# Fitting a helix to a methionine sulfoxide reductase

How does a small helical protein grip a surface made largely of loops, where exposed aromatic and methionine side chains lie among charged groups? It has to cover the greasy patches while leaving the polar atoms beside them with partners or with water. That is the problem posed by this site on peptide-methionine (R)-S-oxide reductase from Bacillota.

Target sequence: MHPFRVAKSEEEWRQILSPEAYRCLRQRGTEPPFTNAYYHHKAEGVYVCGACGAALFSSSTKYESGSGWPSFTEPLSSQALQEDVDLRFGMTRREINCANCGGHIGHVFTDGPAPLGLRYCTNSAALMFKPLSTITLGMG

Starting binder, a 76-residue minibinder: QLSPIQFERLFYQLEHIFEYLKEKYGEKEADKITLLGAEKKGFKDKAFYTKPLSKKEFKKAAKKFVKLYKKELKKR

Folding the sequences together gives this model.
């Protein structure tokens, strides 16, 4: 198992995370499409890991994919995510995890818009949105 | 042939069927039942990837997967 910079026991994670965040981040679950918190969310800001707070995506790369899940064209940095091969139910997918804590974020697909062609498909329950307006005003 | 988005929706449905089955039969059997059901029906049934299934519909699909699995066991 790869040691992560932020590591906690599963019991500690259960105490910190909501049940749905835990199911997604720690148990590799998938939230329902369309009705999740960030699918239609358009505010300017940064999406951080819901478990450890590491910055993962900018609102500027978010787009409407029609998939039912929040979609981004690229991560905030090349070091934000780790990939793994997901073979569940006999299907091959490229899993994306928070590089800082190992929390499951979603999957990446090659059906994204030009020029990058990538769609980073994420669980809202695995993310926390930080508004740019709050950061810009310096009210932190 | 499924698009990546249709494939993703199919996986969502299978995951929830698996979770339902895991509670009843344990992880090992649930995995076998779900894999067979995906192969025999999930990839072929348009309903599994055109819209989200309700809780009642997940239950019904799970029972159908169990039926397929039991039928397959009798062939051995």
């Amino acid at each position: 198992m790869h040691p992560f910079r932020v590591a906690k026991s599963e019991e500690e994670w259960r105490q910190i995370l909501s049940p749905e965040a835990y199911r997604c981040l720690r148990q590799r679950g998938t939230e329902p499409p369309f009705t999740n918190a960030y699918y239609h969310h358009k505010a300017e800001g940064v999406y951080v890991c819901g478990a450890c707070g590491a910055a993962l995506f900018s609102s500027s790369t978010k787009y409407e994919s029609g998939s039912g899940w929040p979609s981004f064209t690229e991560p905030l940095s090349s070091q934000a995510l780790q990939e793994d091969v997901d073979l569940r139910f006999g299907m091959t997918r490229r899993e994306i995890n928070c590089a800082n804590c190992g929390g499951h974020i979603g999957h990446v697909f090659t059906d994204g818009p030009a020029p990058l062609g990538l769609r980073y498909c994420t669980n809202s329950a695995a993310l926390m949105f930080k508004p740019l307006s709050t950061i810009t005003l310096g009210m932190g | 042939q499924l698009s990546p988005i249709q494939f993703e929706r199919l996986f969502y449905q299978l995951e929830h069927i698996f979770e339902y089955l895991k509670e009843k039969y344990g992880e090992k059997e649930a995995d076998k039942i779900t894999l067979l059901g995906a192969e025999k029906k999930g990839f072929k049934d348009k309903a599994f990837y055109t819209k989200p299934l309700s809780k009642k519909e997940f239950k019904k699909a799970a029972k159908k997967f169990v039926k397929l699995y039991k039928k397959e066991l009798k062939k051995r």

Nothing here is measured: every structure and every effect on binding is a model's prediction.

The binder's first helix runs from the target's F109 and D111, past W69, to T30 and the loop carrying F89 and M91. Its second helix also meets that loop. Every mutation is in the binder, and each mutant is built on and compared with the current lead, initially the starting design.

## The first turns of helix 1

With I5K, E8Q and R9L in place, the binder's predicted hold on the target tightens. Binder I5 only rested on target S67, whereas K5 lies along S65, G66 and S67, hydrogen-bonds to the S65 backbone and forms a salt bridge with D111, despite nearby R119. Binder Q8 stays against target W69 and F109, trading a salt bridge to R119 for a hydrogen bond. Binder L9 gives up arginine's hydrogen bonds to the target backbone. The lysine's new partners may outweigh these losses, though no mutation is tested alone. This mutant becomes the current lead.

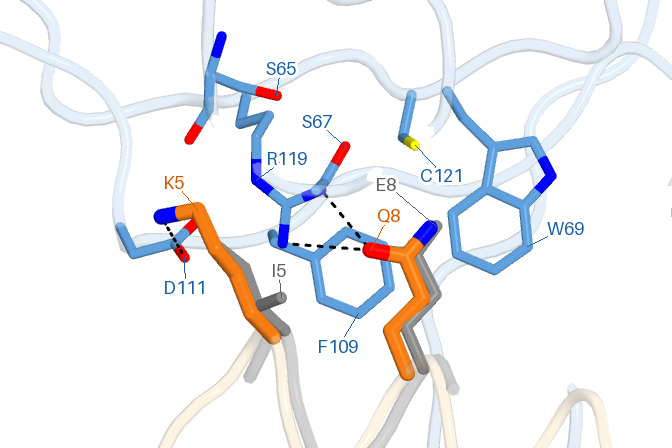
E8Q and I5K near target S65, W69, D111 and R119, with old side chains gray, new ones orange and target residues blue. Dashes in these pictures mark polar contacts in a single prediction; the discussion ignores those that don't recur across predictions.

Applying P4A, F7I and Y12N yields a much looser predicted binder, with no reliable pose. In the lead, binder P4 touches target D111, F7 covers M91 and R93, and Y12 nestles among T30, P32, P33 and W69. Aromatic rings stack well on proline and tryptophan, so removing the tyrosine is one plausible cause.

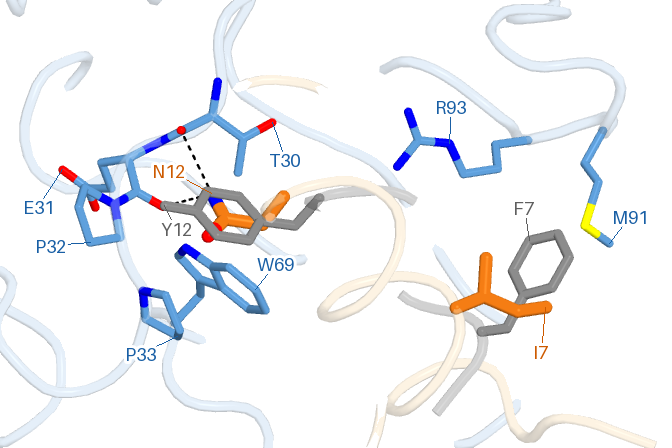
Y12N and F7I with target P32, P33, W69, M91 and R93.

Carrying P4D, Q8F and F11M, the binder is expected to bind far less readily, and the model cannot place it with confidence. Aspartate could repel target D111, phenylalanine cannot keep the hydrogen bond to R119, and methionine replaces the binder ring that spans target R88, F89, M91 and R93. Any of these might contribute.

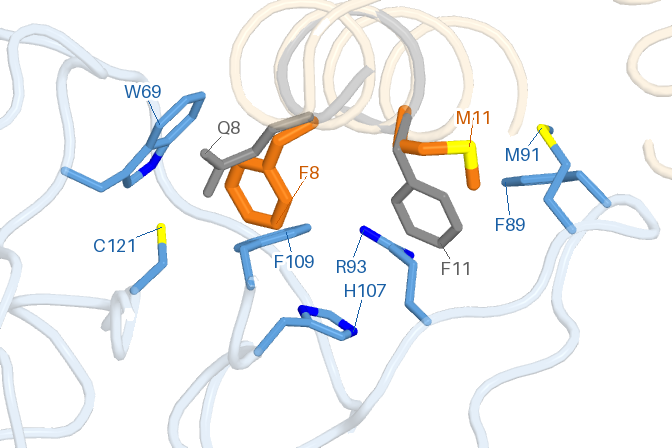
Q8F and F11M with target W69, F89, M91, R93 and F109.

As for P4A with K5A, the modelled binding is looser. Binder A4 still touches target D111, but A5 is too short for the lysine's hydrogen bond and salt bridge. Position 5 is therefore the likelier source of the loss.

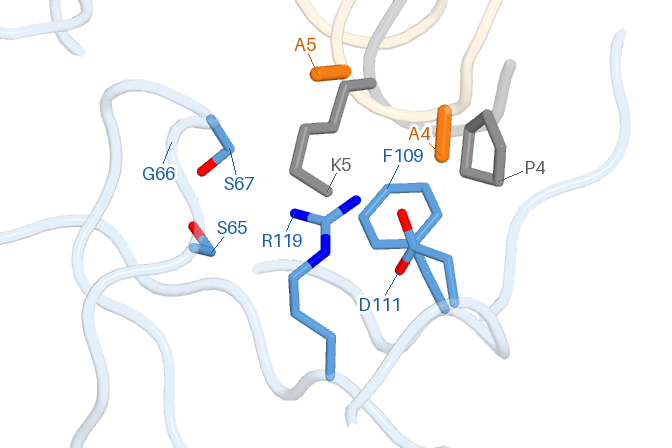
K5A and P4A with target S65, G66, S67 and D111.

The predicted affinity of the F7I, Y12R mutant is far below the lead's. Binder I7 only grazes target M91 and R93, R12 keeps much of the tyrosine's neighborhood but misses P33, and K5 loses its bridge to D111. Broad rings seem to suit these surfaces, although the two mutations cannot be weighed separately.

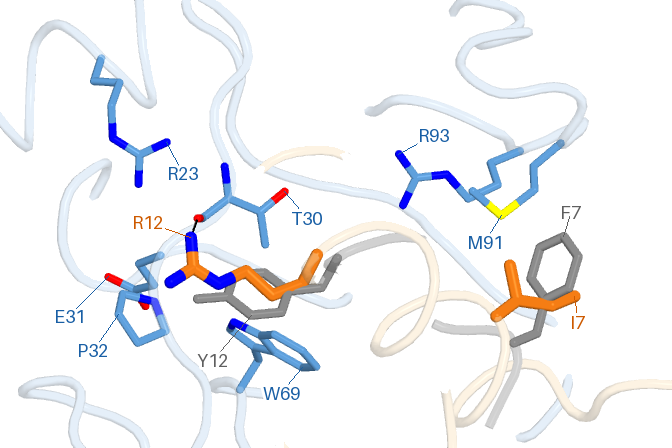
Y12R and F7I with target T30, P32, W69, M91 and R93.

## Along the face of helix 1

The computed effect of Q8E, E15F and D31A is strongly unfavorable, and no dependable pose emerges. Glutamate at position 8 was accommodated in the starting design, and binder D31 hardly reaches the target. Suspicion falls on the removal of binder E15, which hydrogen-bonds to both the side chain and backbone of target T30 and pairs with R88. Phenylalanine can do none of that.

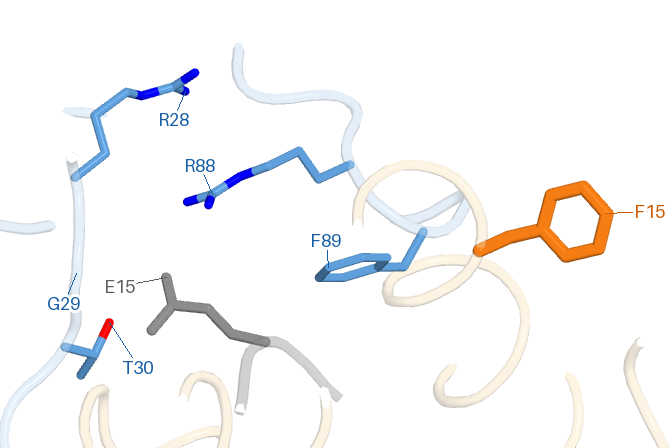
E15F, laid onto the lead's pose, with target G29, T30 and R88.

Once K5Y and D31V are present, the predicted grip loosens sharply. Binder Y5 keeps the hydrogen bond to the target's S65 backbone and still lies along S65 to S67, but has no charge to offer D111. Binder V31 loses only a glancing contact with target F89. This suggests that filling the space at position 5 is not enough.

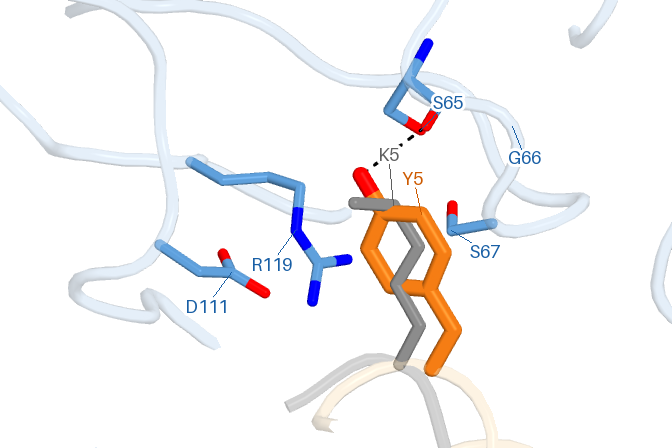
K5Y with target S65, G66, S67, D111 and R119.

F11Q and F18L together give a weaker binder in the model. Binder Q11 gains a hydrogen bond to target R93 but leaves R88, while L18 still touches F89. Binder K5 also loses its salt bridge. The new hydrogen bond apparently fails to repay the loss of aromatic surface.

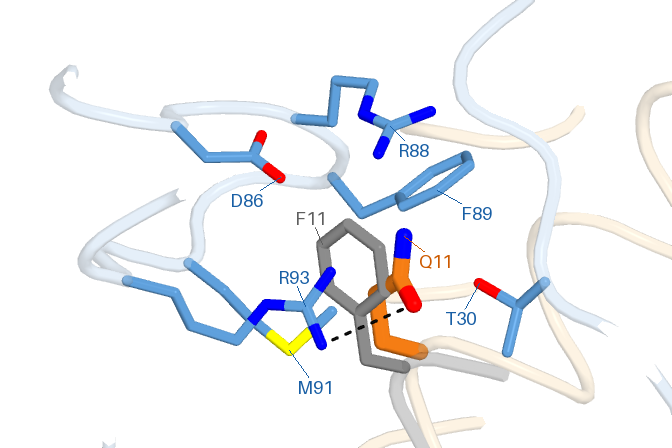
F11Q with target R88, F89, M91 and R93.

With K5T, Q8P and F18A, predicted binding falls steeply and the pose shifts. Binder T5 hydrogen-bonds to target R119 but abandons D111, P8 moves from target F109 toward P33 and F34, and A18 offers F89 only a methyl group. Proline lacks the backbone NH that a helix uses, so local distortion may add to the damage.

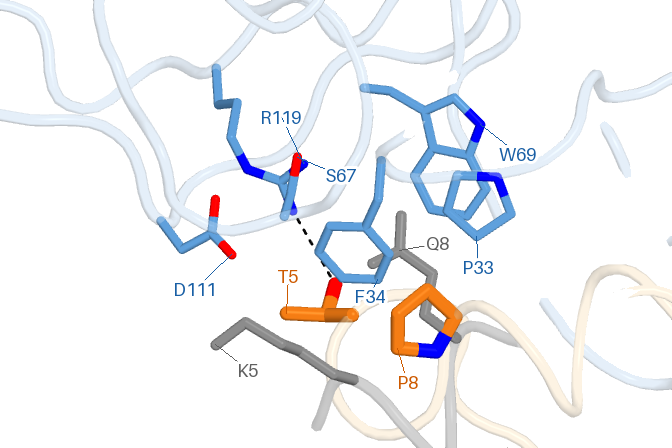
Q8P and K5T, with the old binder laid onto the new pose, near target P33, F34, W69 and R119.

For Q8H, E15H and E19D, the model predicts much looser binding. Binder H8 keeps target W69 and F109 but hydrogen-bonds to R93 in place of R119. Binder H15 lies against target F89, having lost the glutamate's links to T30 and R88, and D19 merely brushes R23. With the K5 salt bridge gone too, the helix appears to have lost polar anchors at both ends of its binding face.

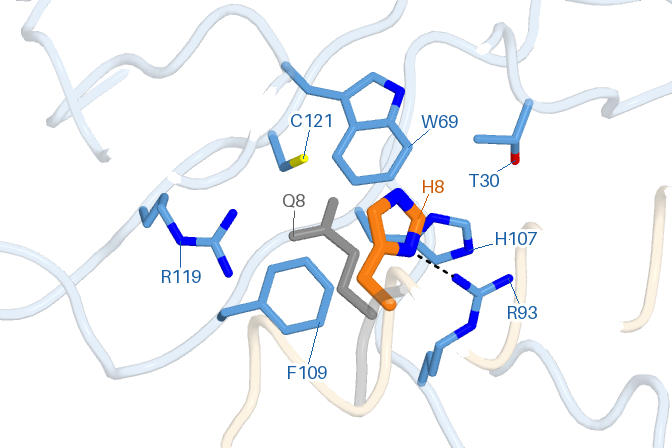
Q8H with target W69, R93, H107, F109 and R119.

## Helix 2 and the margins of the interface

Affinity is predicted to be higher with Q13N and L35I. Binder position 13 has no lasting target contact before or after, and I35 meets target F89 as leucine did. Binder E15 even loses its salt bridge to target R88, so the contacts do not explain the gain. Both mutations pass into the current lead.

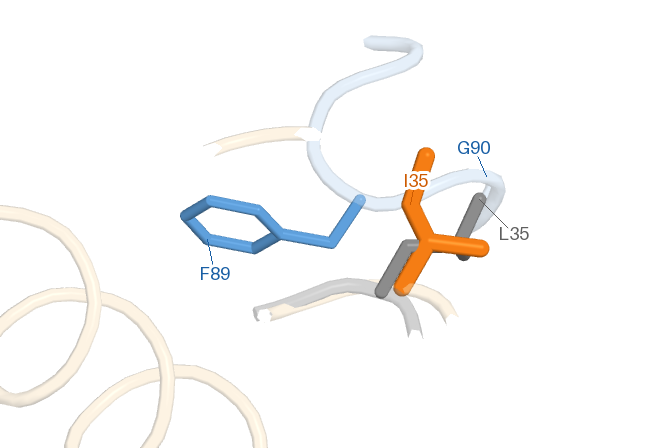
L35I with target F89 and G90.

The combination of Y12V, F18M and F43M is computed to be highly unfavorable, leaving the pose uncertain. It removes binder rings from the target's P32, P33 and W69 patch, from F89 and from M91, respectively. Smaller or more flexible side chains probably cover these surfaces poorly, but the blame cannot be divided.

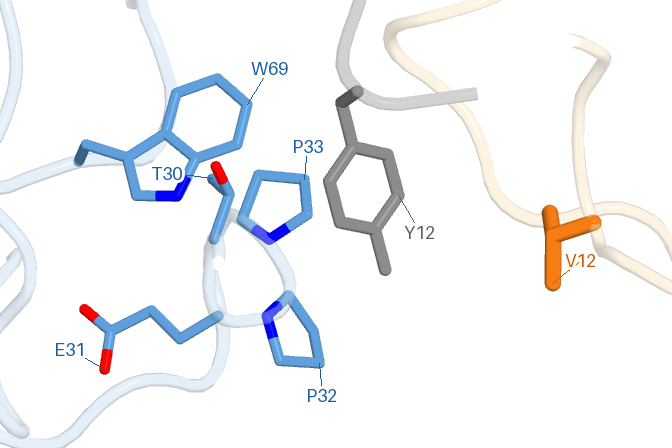
Y12V, laid onto the lead's pose, with target T30, P32, P33 and W69.

Given L10G, H16E and P52G, the binder's modelled hold slackens greatly. Binder G10 loses a faint contact with target M91, E16 skims R23 and T30 as histidine did, and G52 mostly lets go of P33. Binder K5 parts from target D111, while E15 gains a salt bridge to R93. The mutated positions make modest contacts, so the cost may come from glycine making helix 1 and the binder's loop more flexible.

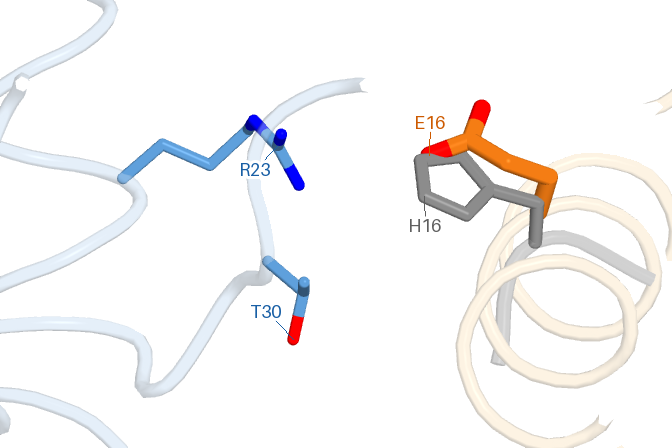
H16E with target R23 and T30.

Introducing L14I, G42A and K64E produces a tighter predicted binder. Binder I14 keeps target F89 but drops M91, and neither A42 nor E64 has a steady target contact. Alanine favors a helix more than glycine does and might steady helix 2, but the contacts themselves offer no explanation. This mutant is now the current lead.

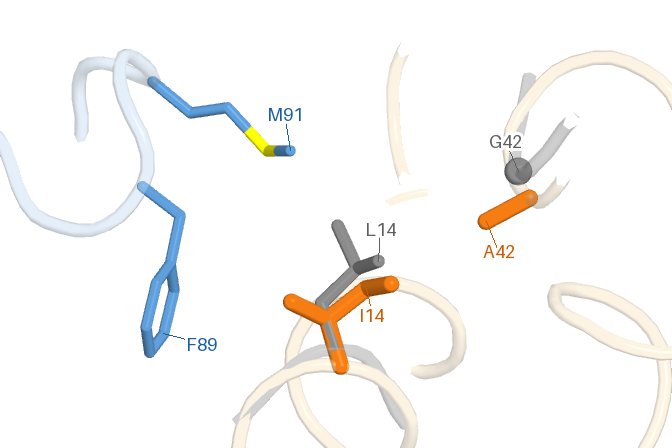
L14I and G42A with target F89 and M91.

Bearing I35A, F58Y and K59E, the binder is expected to bind much less well. Binder A35 still touches target F89, with less side chain to bury, and D31 gains a hydrogen bond to the F89 backbone. Positions 58 and 59 lie in helix 3, off the interface. Thinner packing or a disturbed fold could be responsible.

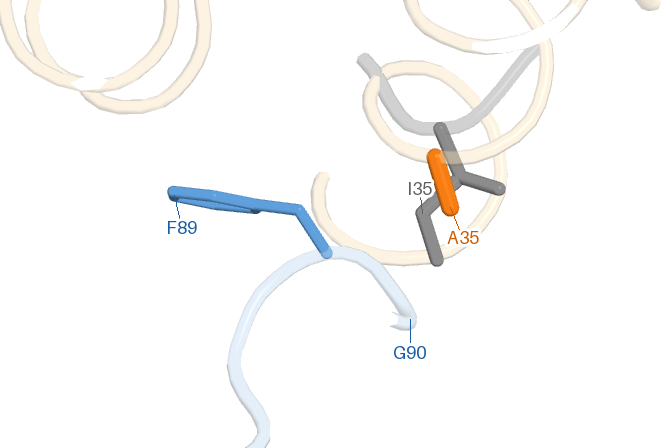
I35A with target F89 and G90.

Turning to K5I, Q8E and N13V, computed binding is weaker. The first two restore starting residues: binder E8 regains its salt bridge to target R119, while I5 touches only S67 and loses D111. Binder V13 stays clear of the target. The result supports the K5 and Q8 pairing without isolating either residue, and the lead stands.

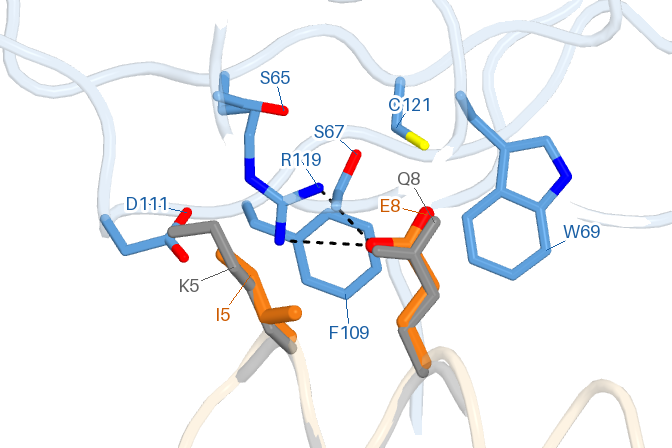
Q8E and K5I with target S67, W69, D111 and R119.

## The interface as a whole

The best design carries I5K, E8Q, R9L, Q13N, L14I, L35I, G42A and K64E. Its predicted binding is far better than that of the starting design, and its interface is modelled with confidence.

Final sequence: QLSPKQFQLLFYNIEHIFEYLKEKYGEKEADKITILGAEKKAFKDKAFYTKPLSKKEFKKAAKEFVKLYKKELKKR

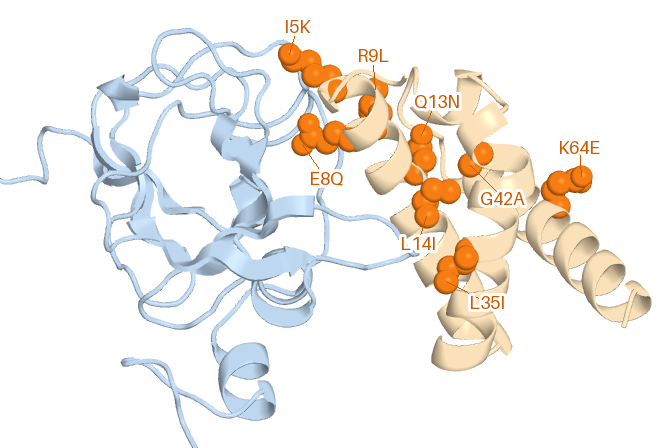
The final complex, with the target pale blue, the binder pale orange and side chains that differ from the start as orange spheres.

The predictions favor a hydrophobic binding face with polar anchors at either end. At one end, binder K5 reaches along target S65 to S67 and pairs with D111, while Q8 rests on W69 and F109 and hydrogen-bonds to R119. At the other, binder E15 hydrogen-bonds to target T30. Its salt-bridge partner varies, and is target R23 in the final design.

The nonpolar patches favor rings: binder Y12 against target P32, P33 and W69, and F7, F11, F18 and F43 around the F89 and M91 loop. Binder I14, T34 and I35 complete the cover over target F89, and binder P52 rests on target P33.

Since the mutations come in groups, these preferences are inferences. On that basis, the predictions argue against replacing the rings, removing the positive charge at position 5 or the carboxylate at position 15, and putting glycine or proline into the binding face or body of helix 1.